Interviewer: The target is the bacterial ribonuclease VapC: MSEGFVADSSVGVAWAVPAQASAAADELLDRMAAGTPLVVPALWPFEVANSLLVLLRRKKLLAAERDRAIAALARLPLVVDDDGPRLALGTISELAAEHGLSVYDATYLELAVRRKLPLASRDEALRKAAQRCHVKLLL

The starting minibinder is: KKYKYMIKLLKYLVLPHNGGLTEESKELLKKLDELEKRYEERDEDEENEEDDEEFDELFERIINQ

Designer: All structures and binding effects here are predictions from computer-generated interfaces, not measurements.

Interviewer: The first mutant changes binder Tyr5 to Phe and Leu9 to Arg. What happens?

Designer: Tyr5 rests on target Pro18 and Ala21, and Leu9, in the binder's first helix, on target Trp15, Ala16, Leu29 and Ala72. The mutant ranks far worse, with no reliable pose. That nonpolar patch probably suits a charged arginine poorly, though either substitution could contribute.

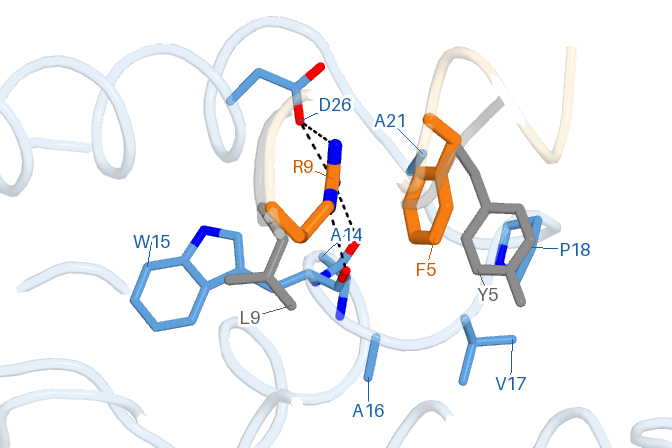
Leu9 to Arg and Tyr5 to Phe near target Trp15 and Pro18, with old side chains gray, new ones orange and target residues blue. Only one of the repeated predictions is pictured each time, with dashes for its possible hydrogen bonds; the text goes by what most predictions agree on, which may be fewer bonds.

Interviewer: What about binder Met6 to Leu with Leu13 to Arg?

Designer: Met6, in a loop, touches target Ala16 and Arg68, while Leu13 meets target Ala72, Arg75 and Leu76. The modelled interaction gets weaker, and the binder's placement is uncertain. The new arginine may be repelled by target Arg75.

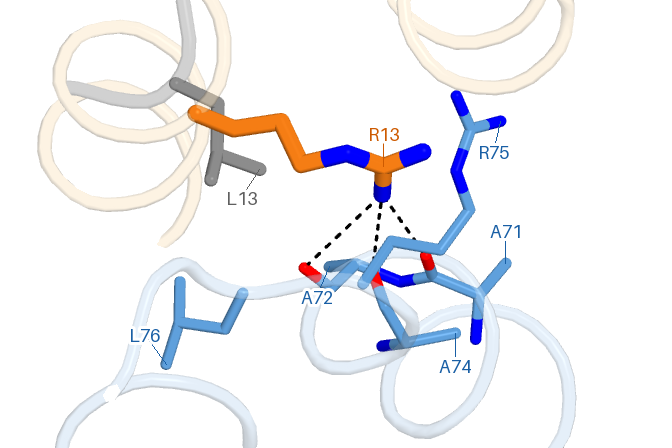
Leu13 to Arg near target Ala72, Arg75 and Leu76.

Interviewer: And binder Lys8 to His with Leu13 to Ala?

Designer: Lys8 lies against target Asp26, and shares a helix with Leu13. This pair ranks worse and yields no dependable pose. Alanine may be too short to cover the surface that leucine reaches.

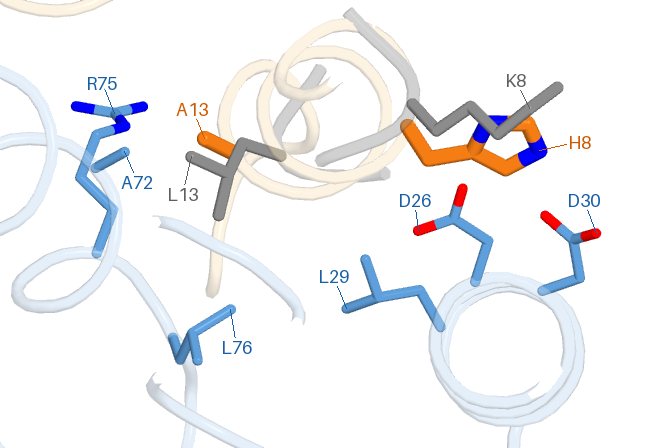
Leu13 to Ala and Lys8 to His near target Asp26, Ala72 and Leu76.

Interviewer: What does Gln65 to Leu do at the binder's tail?

Designer: Gln65 only grazes target Arg75. The ranking is essentially unchanged, so the parent sequence stays. Leucine also just grazes it, probably too little to matter. Elsewhere, target Arg68 gains packing from binder Phe55 and loses it from binder Tyr3.

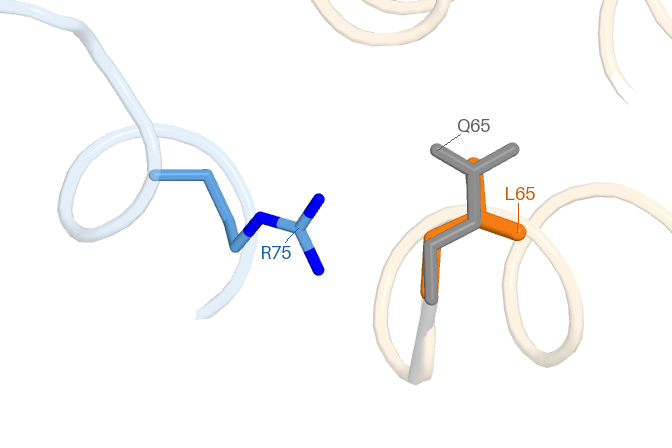
Gln65 to Leu beside target Arg75.

Interviewer: How about binder Leu9 to Ser with Ile62 to Glu?

Designer: Leu9 occupies the patch around target Trp15, and Ile62, in the binder's third helix, makes a backbone hydrogen bond to target Arg75. The modelled interaction gets much weaker, without a trustworthy pose. Small, polar serine plausibly leaves the patch unfilled, but its effect cannot be separated from the glutamate's.

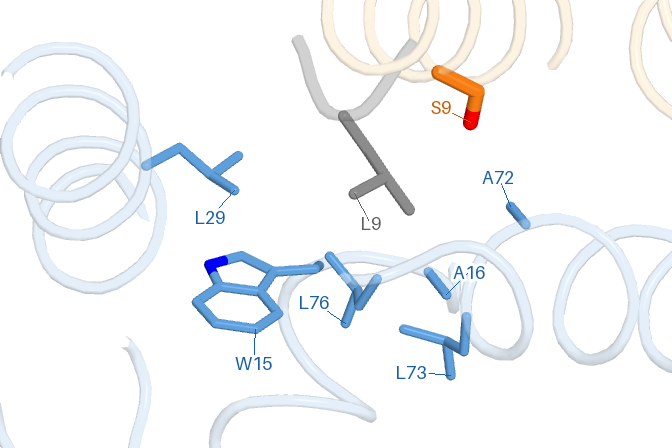
Leu9 to Ser, laid onto the parent's pose, near target Trp15, Leu29 and Ala72.

Interviewer: Suppose binder Tyr5 to Phe comes with Leu9 to Ile?

Designer: The old residues touch the target around Pro18 and Trp15, respectively. The mutant ranks worse, and no clear pose emerges. Both substitutions are conservative, one removing a hydroxyl and the other moving a branch, and I cannot tell which is responsible.

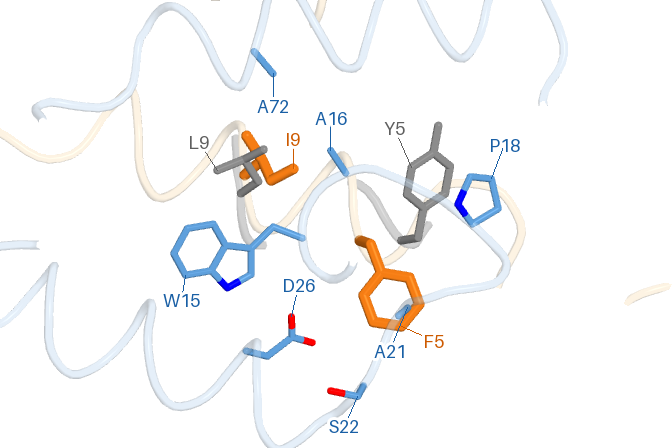
Tyr5 to Phe and Leu9 to Ile, laid onto the parent's pose, near target Trp15, Pro18 and Ala21.

Interviewer: What follows from binder Tyr3 to Asn with Leu13 to Glu?

Designer: Tyr3 packs against target Arg68 and hydrogen-bonds to it, while Leu13 spans target Ala72, Arg75 and Leu76. The modelled interaction weakens. Asn3 hardly reaches Arg68, Glu13 keeps only Ala72, and binder Met6 loses target Ala16. Binder Lys2 gains target Pro18, and binder Lys8 gains target Leu29 and a salt bridge to Asp30, but these apparently do not offset the lost packing.

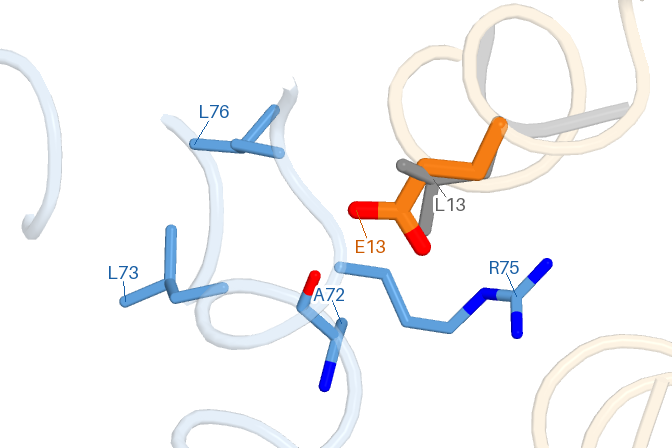
Leu13 to Glu near target Ala72, Arg75 and Leu76.

Interviewer: And binder Leu9 to Ile with Leu13 to Val?

Designer: Both leucines touch target Ala72, from successive helical turns. The result ranks worse, with no settled placement. Isoleucine and valine branch close to the backbone, so together they may make the helix less stable or fit the surface less well.

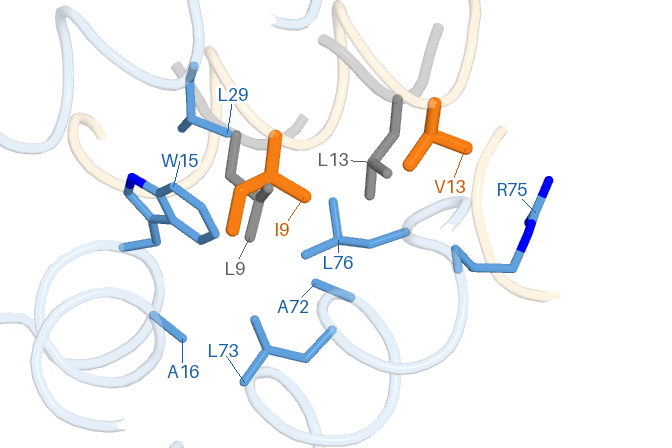
Leu9 to Ile and Leu13 to Val near target Trp15, Ala72 and Leu76.

Interviewer: What of binder Lys8 to Gln with Leu13 to Met?

Designer: Lys8 contacts target Asp26, and Leu13 the target's Ala72 region. Here the modelled interaction is far weaker and the pose unreliable. Losing a positive charge near aspartate could hurt, as could replacing leucine with a more flexible chain.

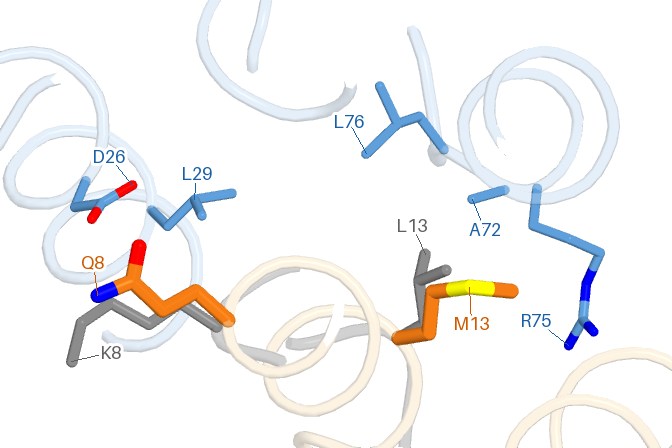
Leu13 to Met and Lys8 to Gln, laid onto the parent's pose, near target Asp26, Ala72 and Arg75.

Interviewer: How does binder Tyr3 to Glu with Pro16 to Ile fare?

Designer: Tyr3 leans on target Arg68, while Pro16, in the first helix, has no consistent target contact. This mutant ranks better and becomes the parent sequence. Glu3 brushes target Pro18 and Ala19, Ile16 packs against target Pro77, and binder Phe55 reaches target Arg68. Binder Leu13 and Leu15 lose target Leu76 and Ala33, respectively. Isoleucine may help by adding nonpolar contact and restoring a backbone NH, but this pair alone cannot assign credit.

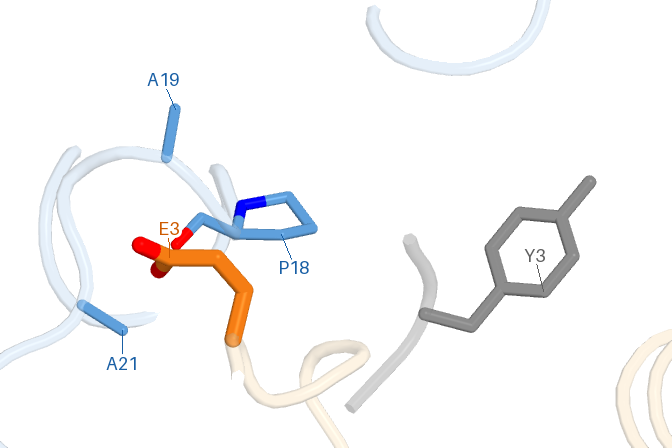
Tyr3 to Glu, with the old binder laid onto the new pose, near target Pro18, Ala19 and Ala21.

Interviewer: What about binder Glu53 to Lys?

Designer: Glu53 sits in the third helix without a lasting target contact. The modelled interaction gets stronger, and the substitution joins the parent sequence. Lysine has no steady partner on the target either, so the contacts do not explain the gain.

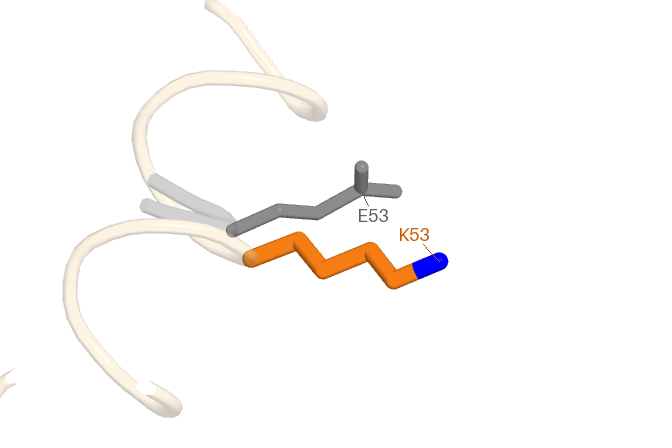
Glu53 to Lys, with no target residue close enough to draw.

Interviewer: And binder Phe59 to Ser?

Designer: Phe59 lies over target Arg68 and Ala71. The mutant ranks about level and is not carried forward. Serine hydrogen-bonds to Arg68, and binder Ile62 regains its backbone hydrogen bond to target Arg75. These polar contacts may compensate for the missing ring.

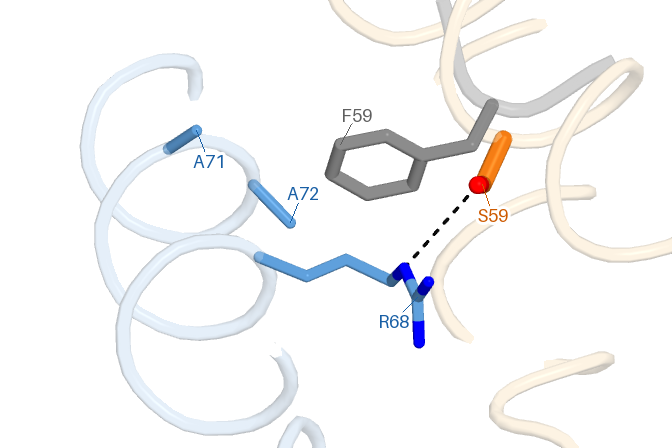
Phe59 to Ser near target Arg68, Ala71 and Ala72.

Interviewer: What happens with binder Glu3 to Tyr, restoring the original residue?

Designer: In the current parent sequence, Glu3 rests on target Pro18 and Ala21. The reversal ranks far worse. Tyr3 returns to target Arg68 and binder Phe55 loses that contact, although binder Tyr5 gains target Ala16, Val17 and Pro18. This isolates a preference for glutamate here, perhaps because tyrosine competes with Phe55 for the arginine.

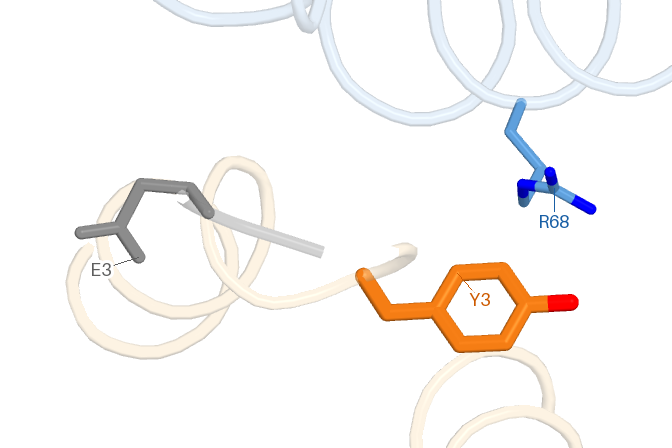
Glu3 to Tyr, with the old binder laid onto the new pose, beside target Arg68.

Interviewer: How about binder Met6 to Ser with Leu13 to Gln?

Designer: Met6 now touches target Arg68, and Leu13 target Ala72 and Arg75. The modelled interaction weakens greatly, leaving no credible pose. Making both side chains polar probably removes useful hydrophobic packing.

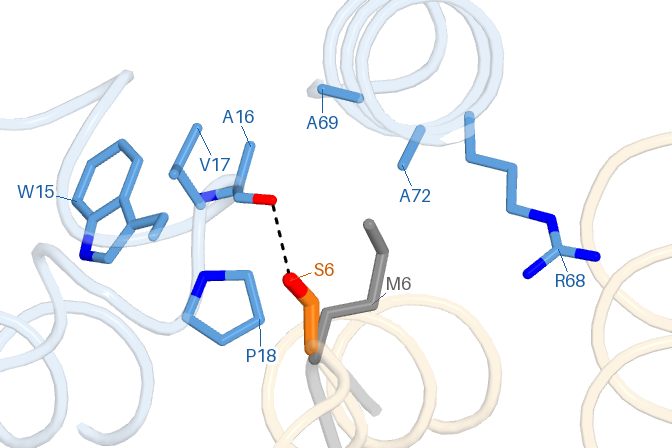
Met6 to Ser near target Ala16, Pro18 and Arg68.

Interviewer: And binder Met6 to Tyr with Phe59 to Ile?

Designer: Both old residues contact target Arg68, and Phe59 also reaches target Ala71. The pair ranks much worse. Tyr6 packs against target Ala16, Arg68 and Ala69, hydrogen-bonding to the backbone of the latter two. Ile59 keeps only Arg68, which binder Phe55 loses. Disturbed packing around that arginine may outweigh the new hydrogen bonds.

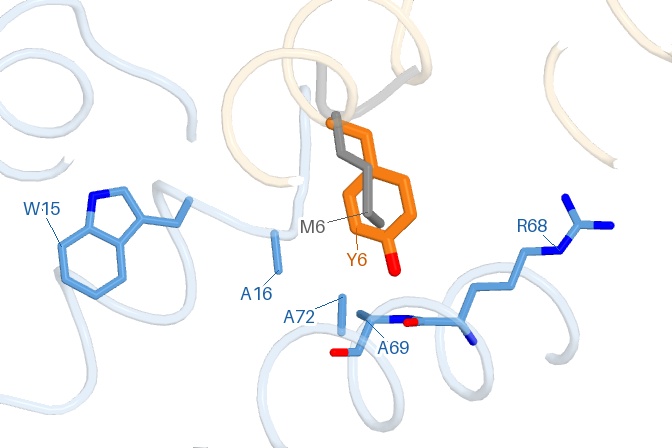
Met6 to Tyr near target Ala16, Arg68 and Ala69.

Interviewer: What about binder Tyr12 to Ala with Leu13 to Ala?

Designer: Tyr12 covers target Leu29, Met32, Ala33, Leu76 and Pro77, while Leu13 sits on target Ala72 and Arg75. The modelled interaction becomes far weaker, with no convincing placement. Two methyl groups probably cannot cover so broad a surface.

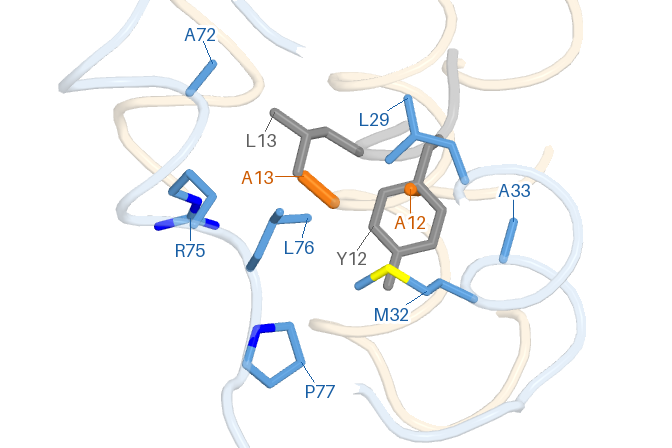
Tyr12 to Ala and Leu13 to Ala near target Leu29, Met32, Ala72 and Leu76.

Interviewer: And binder Leu9 to Ile with Tyr12 to Phe?

Designer: Leu9 touches target Trp15, Ala16, Leu29 and Ala72, and Tyr12 covers the patch around target Met32. The mutant ranks better and becomes the parent sequence. Ile9 retains only Trp15 and Ala72, while Phe12 keeps all of tyrosine's partners. That nonpolar patch may prefer a ring without a hydroxyl. Ile9 also appears in two mutants that rank worse, but never alone, so its contribution is unresolved.

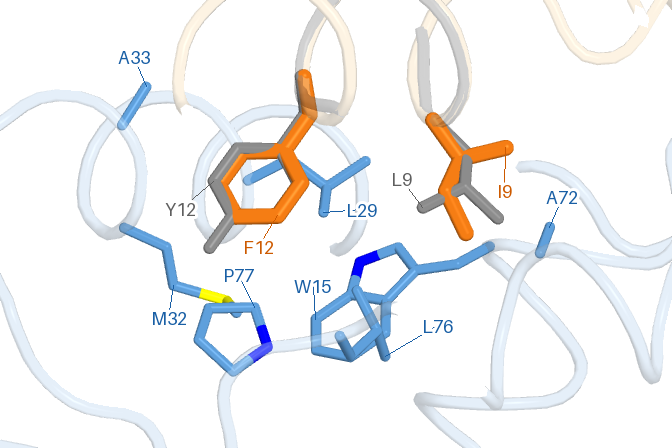
Tyr12 to Phe and Leu9 to Ile near target Trp15, Met32, Ala72 and Pro77.

Interviewer: Which design ranks best overall?

Designer: The one carrying Tyr3 to Glu, Leu9 to Ile, Tyr12 to Phe, Pro16 to Ile and Glu53 to Lys. It ranks far better than the start, and its interface is predicted with confidence. Its sequence is: KKEKYMIKILKFLVLIHNGGLTEESKELLKKLDELEKRYEERDEDEENEEDDKEFDELFERIINQ

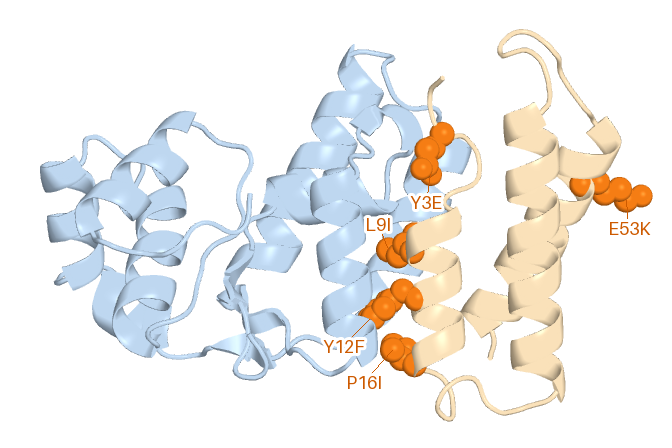
The final complex, with the target pale blue, the binder pale orange and side chains that differ from the start as orange spheres.

Interviewer: What does this target want from a binder?

Designer: The predictions favor a nonpolar face on the binder's first helix: Ile9 against target Trp15 and Ala72, Phe12 across target Leu29, Met32, Ala33, Leu76 and Pro77, Leu13 on target Ala72 and Arg75, and Ile16 on target Pro77. Beside this face, binder Lys8 meets target Asp26.

They also favor surrounding target Arg68 with binder Met6, Phe55 and Phe59, plus a salt bridge from binder Asp56, though serine is tolerated at position 59. Binder Ile63 covers target Ala71 and Ala72, and both it and Ile62 make backbone hydrogen bonds to target Arg75. Glutamate is preferred to tyrosine at binder position 3, despite the like charge of nearby target Asp26, and lysine to glutamate at binder position 53.

They argue against polar residues at binder position 9, shrinking positions 12 and 13 together, and replacing Met6 or Leu13. Those warnings all come from paired substitutions, so the cost of each alone remains uncertain.